Fitting a minibinder to a bacterial cytidyltransferase-like domain

The starting design is a small helical protein of 63 residues, set against a cytidyltransferase-like domain-containing protein from bacteria.

The target: MRIGIVSGYFNPIHTGHLDYIEGAKEKCDLLYVIVNNDDQVMYKGSTRFMDEDSRVRIVGALRCVDQSILSIDDNPTVVKTIAHIHERHMNDPFVESFTFMNGGDRGDGNTPEANFCQKNNINLLYNVGGCKTESSSTILEKVKND

The starting binder: MSKAEKATKAYIEKNKDASAEEILEALKSGKGIFEYLKGLDYEEFDKAYKAIREYLKKKLEAA

Folding the sequences together gives this model.
């Protein structure tokens, strides 16, 4: 069984997020989607569109998402949350692989997440779901000006 | 009965006559499992998922 892990703020969710998540599901059997918490939205300097519980619930309702999980991290990474998912499944002999997947707007392997994955035999993929054509910050700015 | 217990029971009832090949495919890919777990929160999902996998592993050993 191939376990996939993706993450995002989804503040708000848009079709670029759907392309990313759907692309990720095609590459795994069980897909976890980590939703950044409200403190992480505030660290980013973004305006919160919806609270973390609403964002987790909306993401979890998507057809291709098997489980949505709120980030347990207290910094602007998802390393602790990836580690938690990994620990849940790492000793299952039917689990074949773990893959942390990044969308088109994420850089190469210089992130804390990439370093953790490399040390723990978690595969890294980039450009999942193609090029980013939408942005939550652009959507939020448009709503503020209307 | 918890949501995890309901999901586990529903899976077992539907799959009690599954072949060894069907059991092995479910263990290897999760085929037919995750639809029973949809909408469960993280804790309930994990409980039901582990219970279903334990059921399947035991059933495969008995086959």
């Amino acid at each position: 069984m191939r376990i996939g892990i993706v993450s995002g703020y989804f503040n708000p969710i848009h079709t670029g997020h759907l392309d990313y998540i759907e692309g990720a599901k095609e590459k795994c059997d069980l897909l976890y989607v980590i939703v950044n918490n409200d403190d992480q939205v505030m660290y980013k300097g973004s305006t919160r569109f919806m609270d973390e519980d609403s964002r987790v619930r909306i993401v979890g309702a998507l057809r291709c998402v098997d489980q949505s999980i709120l980030s347990i991290d207290d910094n602007p990474t998802v390393v602790k949350t990836i580690a938690h998912i990994h620990e849940r499944h790492m000793n299952d002999p039917f689990v074949e692989s773990f893959t942390f997947m990044n969308g088109g707007d994420r850089g190469d392997g210089n992130t804390p997440e990439a370093n953790f994955c490399q040390k723990n035999n978690i595969n890294l993929l980039y450009n999942v779901g193609g090029c980013k054509t939408e942005s939550s910050s652009t959507i939020l700015e448009k709503v503020k000006n209307d | 009965m918890s949501k995890a217990e309901k999901a586990t029971k529903a899976y077992i009832e539907k799959n009690k006559d599954a072949s060894a090949e069907e059991i092995l495919e479910a263990l290897k890919s999760g085929k037919g499992i995750f639809e029973y777990l949809k909408g469960l929160d993280y804790e309930e999902f994990d409980k039901a998922y582990k219970a279903i996998r334990e059921y399947l592993k035991k059933k495969l050993e008995a086959a």

The binder's second helix lays L24, L27 and K28 against target F94. In the loop that follows, F34 rests on target L30 and D66, and K38 hydrogen-bonds to the backbone of target G60, L62 and V65. The third helix brings Y42, F45 and Y49 across the target's strands and a neighbouring helix, while its D46 pairs with target R88, and its R53 and K57 with target D92.

All structures here are computed, and every effect on binding comes from a calculation on the interface, not from an experiment. Each mutant is built on the best design so far, the incumbent, and compared with it.

What does K57M do in the third helix? Predicted affinity rises, and the mutant becomes the incumbent. Lysine formed a salt bridge with target D92 and leaned on F94. Methionine gives up the bridge but lies against both P93 and F94, which suggests that covering these nonpolar rings is worth more here than the charge pair.

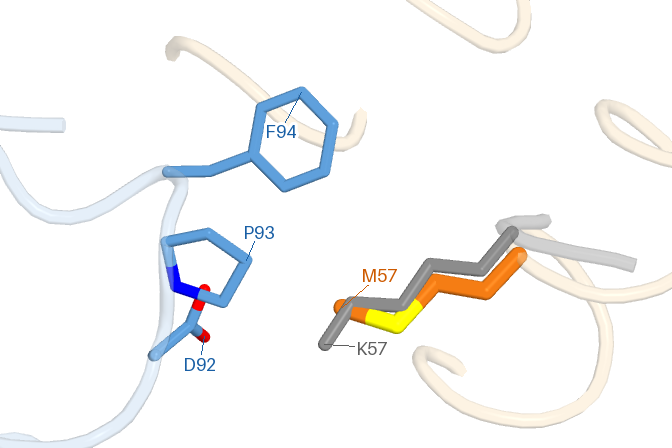
K57M beside target D92, P93 and F94, with the old side chain gray, the new one orange and target residues blue. These views use one predicted model apiece and draw its polar contacts as dashes; the text goes by what most predictions agree on, which may be fewer bonds.

How does I33E fare in the loop? It ranks lower and is dropped. Neither side chain has a steady target contact, but binder L27 and K28 slip from target F94 toward M1, and K28 loses its backbone hydrogen bond to M1. The isoleucine may help hold the binder's own shape.

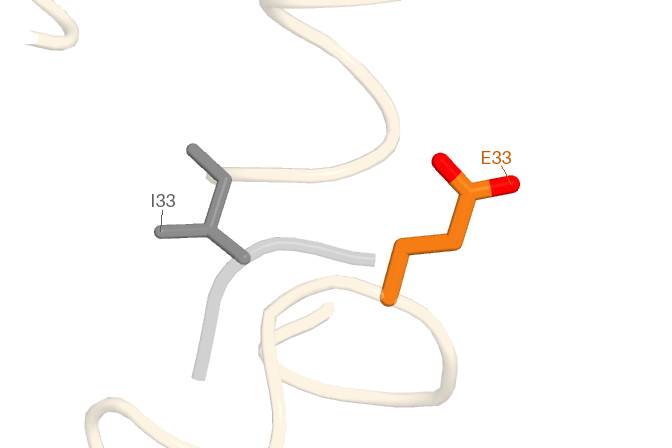
I33E, with the old binder laid onto the new pose and no target residue near enough to draw.

What about L27K, in the second helix? Predicted affinity falls sharply, so leucine stays. It sat against target F94, whereas the mutant cannot be placed on the target with confidence. A charged side chain is probably a poor substitute in this greasy contact.

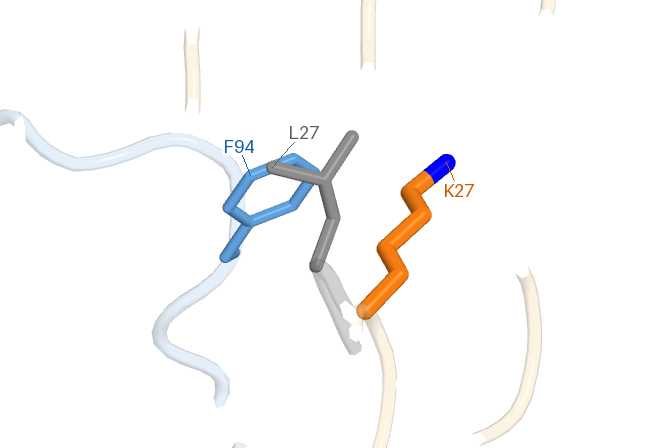
L27K next to target F94.

Does the extra methylene of D41E matter? The change is predicted to be harmful and is not kept. The backbone of this loop residue hydrogen-bonded to target Q67, which the glutamate only grazes. Why a longer side chain should disturb that bond is unclear.

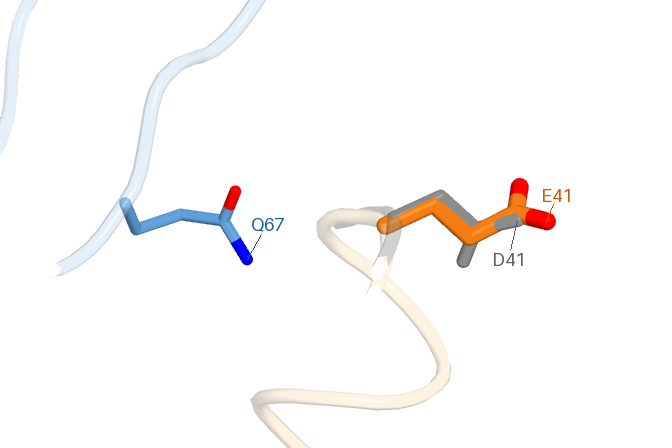
D41E next to target Q67.

And L27Q? This mutant ranks below the incumbent. Glutamine still meets target F94, but the pose shifts: binder Y42 reaches target L70 and I72, while the loop loses contact with target D66 and hydrogen bonds to L62 and Q67. A polar amide seems to seat the helix less well than leucine.

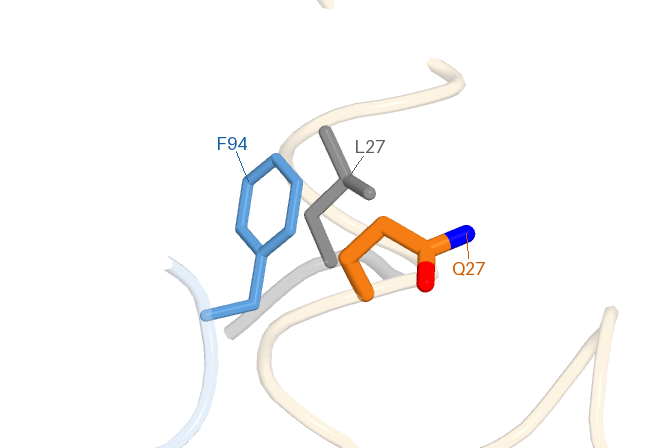
L27Q next to target F94.

What happens with F45K in the third helix? Predicted affinity drops steeply, and the change is discarded. The phenylalanine lay over target L30 and Q67; with lysine, no reliable pose emerges. A flexible, charged chain presumably cannot replace the ring's broad surface.

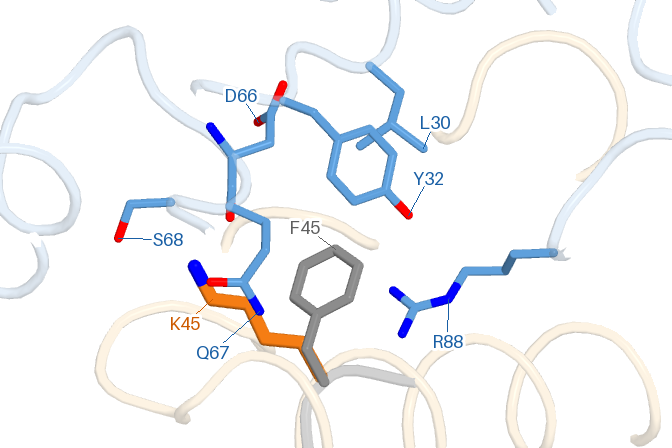
F45K laid onto the earlier design's pose, among target L30, Y32, D66, Q67 and R88.

How does the pair L27M/R53F do? It ranks far lower, and neither change is kept. Leucine touched target F94 and arginine paired with target D92, but the mutant's position is too uncertain to read new contacts. Either change, or both, could be responsible.

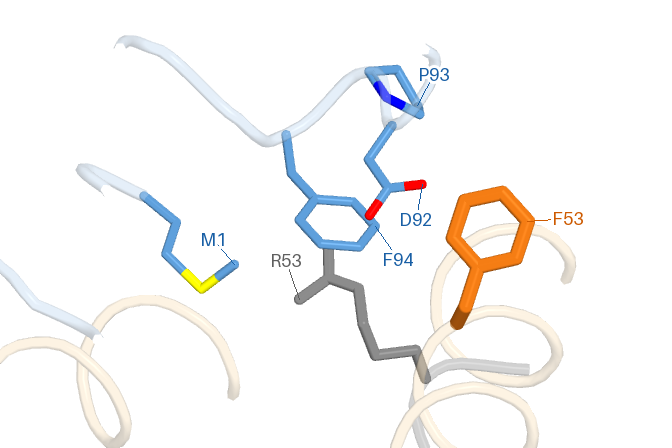
R53F near target M1, D92, P93 and F94.

What follows from S29G in the second helix? It is predicted to be very harmful, and serine remains. Both residues just brush target M1 and D29, and binder Y42 merely switches to a backbone hydrogen bond with target R88. Contacts explain little here, though glycine's flexibility may weaken the helix.

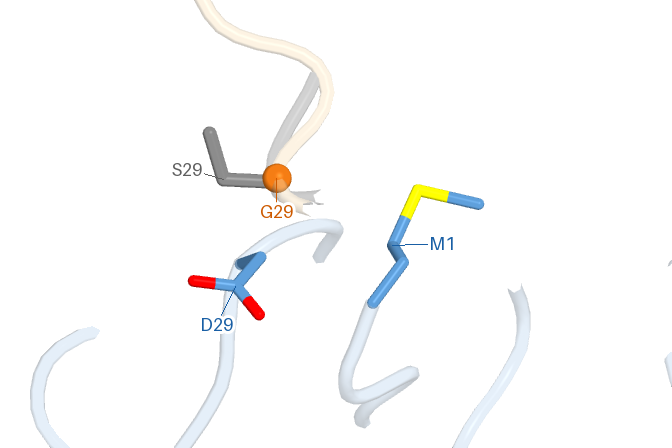
S29G near target M1 and D29.

What does F34V do to the loop? Predicted affinity falls, leaving the incumbent in place. Valine keeps target L30 and D66 but loses the ring's contact with M1. The third helix gains contacts, yet binder K28, K38 and L40 lose hydrogen bonds to target M1, L62 and Q67, respectively. A short, branched side chain may seat this loop poorly.

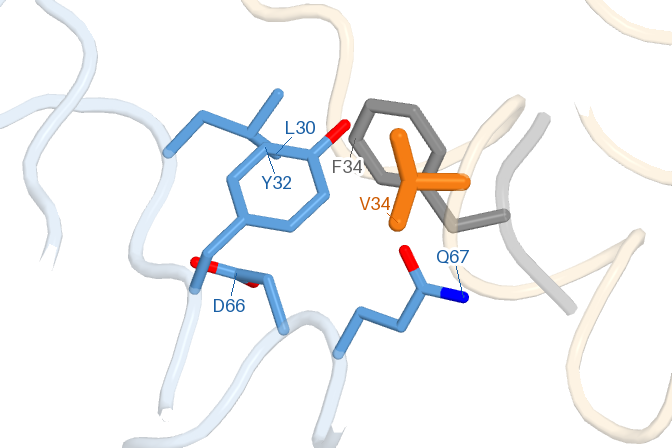
F34V near target L30, Y32, D66 and Q67, with the old binder laid onto the new pose.

What if F34R/Y42E replaces two aromatics with charges? The mutant ranks higher and takes over as incumbent. R34 leaves target M1 and L30, forming a salt bridge with D66 and a hydrogen bond to the backbone of R63, despite the like charge of target K25 nearby. E42 retains only target I69 from the tyrosine's spread over Y32, Q67, I69, H84 and R88.

Binder F45 now meets target Y32, while K28 leaves target F94 and the backbone bonds from binder L40 and D41 to target Q67 disappear. The new polar contacts may outweigh these losses, but neither change can be credited alone.

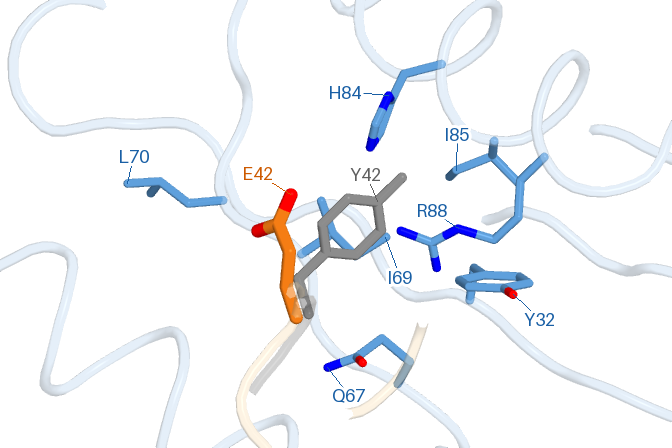
Y42E among target Y32, Q67, I69, H84 and R88.

How does K28L compare, in the second helix? It is predicted to be harmless but no better, so lysine stays. The backbone hydrogen bond to target M1 survives, as suits a bond that needs no particular side chain. Both L28 and binder L60 now touch target F94, without evident benefit.

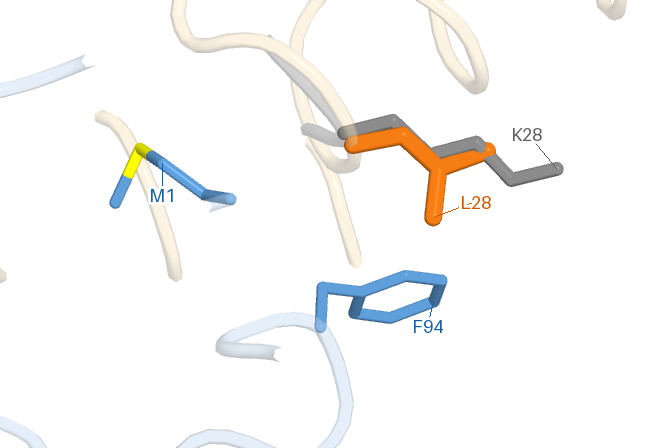
K28L beside target M1 and F94.

What comes of L40N/L60V? Predicted affinity falls a long way, and the pair is rejected. In the loop, L40 skimmed target Q67, and asparagine only skims V56, G60, Q67 and S68. In the third helix, valine loses leucine's faint touch on target F94. Such light contacts hardly explain the result; one or both leucines may support the binder's fold.

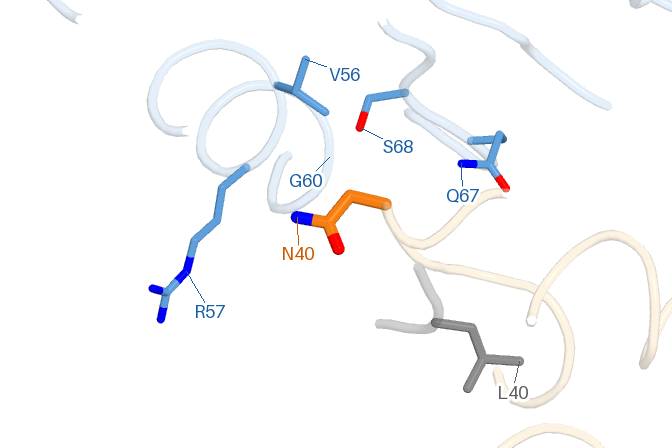
L40N near target V56, G60, Q67 and S68, with the old binder laid onto the new pose.

What is the effect of L27V? It ranks lower and is set aside. Valine still touches target F94 and binder L60 joins it, but binder L24 loses the ring. Being nonpolar is apparently not enough at this position.

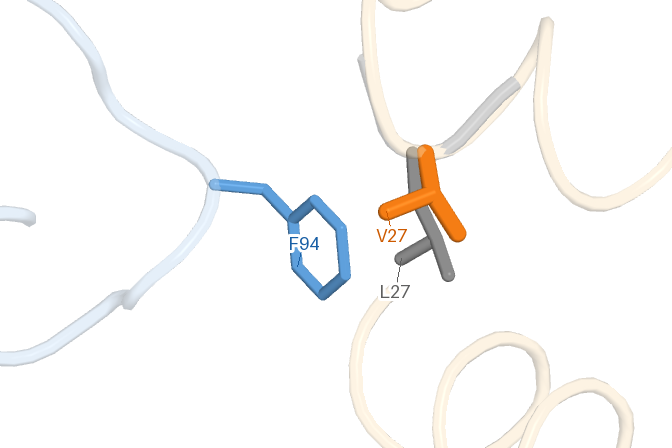
L27V next to target F94.

How about F45L? The change is predicted to be strongly harmful, so phenylalanine stays. In the incumbent its ring covers target Y32, D66 and Q67, while the leucine mutant yields no trustworthy pose. Together with the lysine result, this points to a need for the ring's size and flatness.

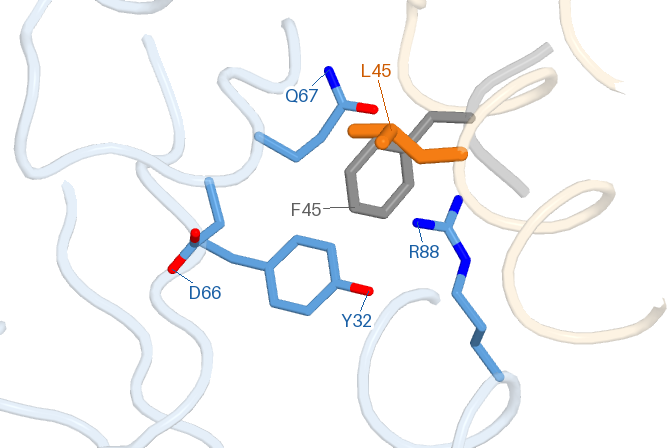
F45L laid onto the earlier design's pose, among target Y32, D66, Q67 and R88.

Does swapping isomers with L27I make a difference? Predicted affinity falls, and leucine is retained. Isoleucine keeps target F94, but binder Y49 loses target M1 and binder M57 loses target P93. Branching close to the backbone, as in valine, may alter how the helices sit together.

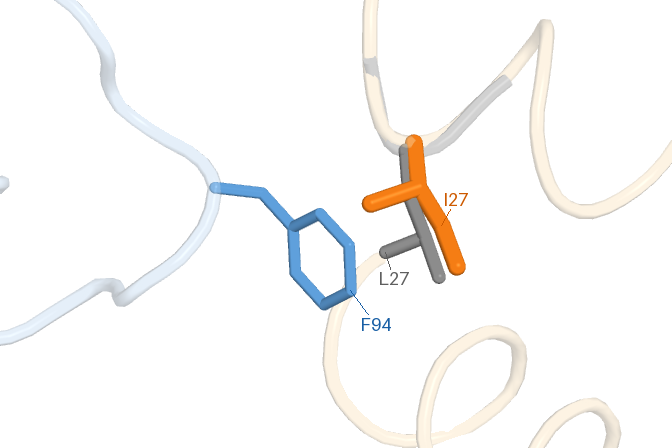
L27I next to target F94.

What does S29T bring? The ranking is about level, and the incumbent stands. Threonine, like serine, makes only glancing contact with target M1 and D29. Its tolerance fits the idea that glycine's problem lay in backbone flexibility.

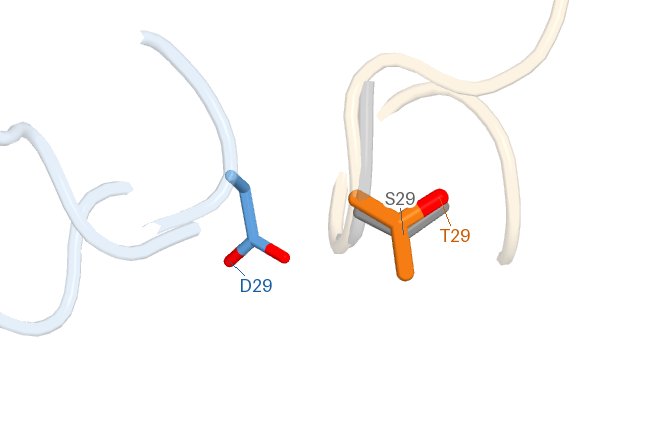
S29T near target D29.

And L37I, in the loop? It is predicted to be helpful, and this mutant is the new incumbent. Neither residue steadily touches the target, but binder K38 now rests against target R63, and binder E42 against target R88. The effect looks indirect, perhaps through a better-positioned loop.

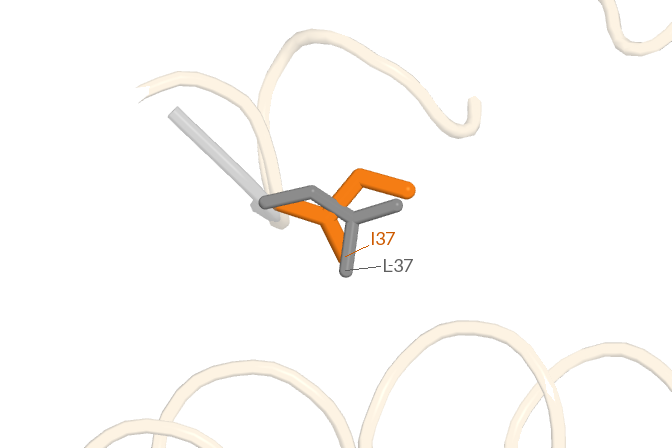
L37I, with no target residue near enough to draw.

How does an aromatic ring do in L27F? The mutant ranks much lower and is not adopted. Phenylalanine touches target M1 as well as F94, and binder Y49 and R53 gain contacts around target D92. However, binder K28 loses its backbone bond to M1, and the K38 and E42 contacts gained with L37I vanish. The bulkier ring probably nudges the binder out of its seat.

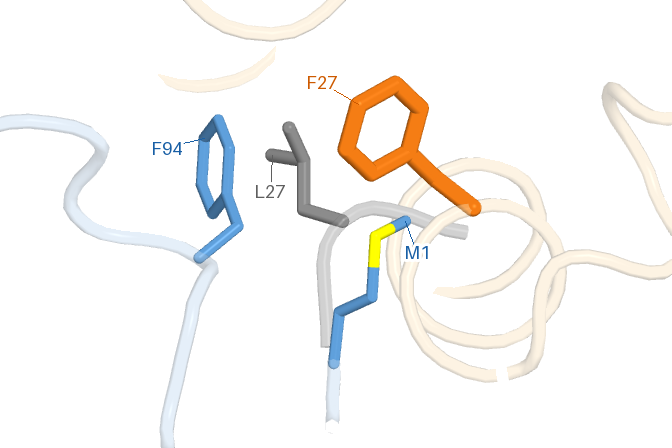
L27F beside target M1 and F94, with the old binder laid onto the new pose.

The best design overall carries F34R/L37I/Y42E/K57M. It ranks far above the start, and its predicted interface is confident.

Its sequence: MSKAEKATKAYIEKNKDASAEEILEALKSGKGIREYIKGLDEEEFDKAYKAIREYLMKKLEAA

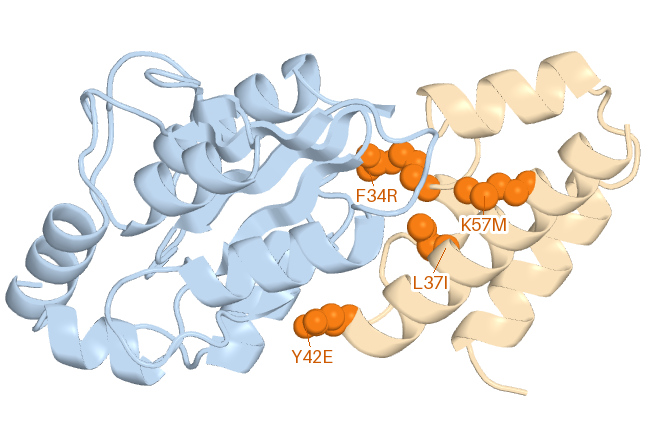
The final complex, with the target pale blue, the binder pale orange and side chains that differ from the start as orange spheres.

For this target, the predictions favor nonpolar cover on its P93 and F94, supplied by binder L24, L27 and M57. Position 27 prefers leucine to every charged, polar, beta-branched or aromatic replacement tried alone. Binder position 45 wants phenylalanine over target Y32, D66 and Q67, with Y49 alongside on target M1, L30 and H89.

Around these contacts, the favored design matches the target's charges. Binder R34 pairs with target D66, and binder E42 pairs with target R88 and hydrogen-bonds to H84, although those two changes were only tested together. Binder D46 and R53 keep their salt bridges to target R88 and D92, while K28 and K38 hold the target's backbone.

Residues with little direct contact also count. The predictions favor isoleucine at binder positions 33 and 37, serine or threonine at 29, and aspartate over glutamate at 41. They argue against glycine at 29, glutamate at 33, valine at 34, lysine or leucine at 45, and the pairs L27M/R53F and L40N/L60V.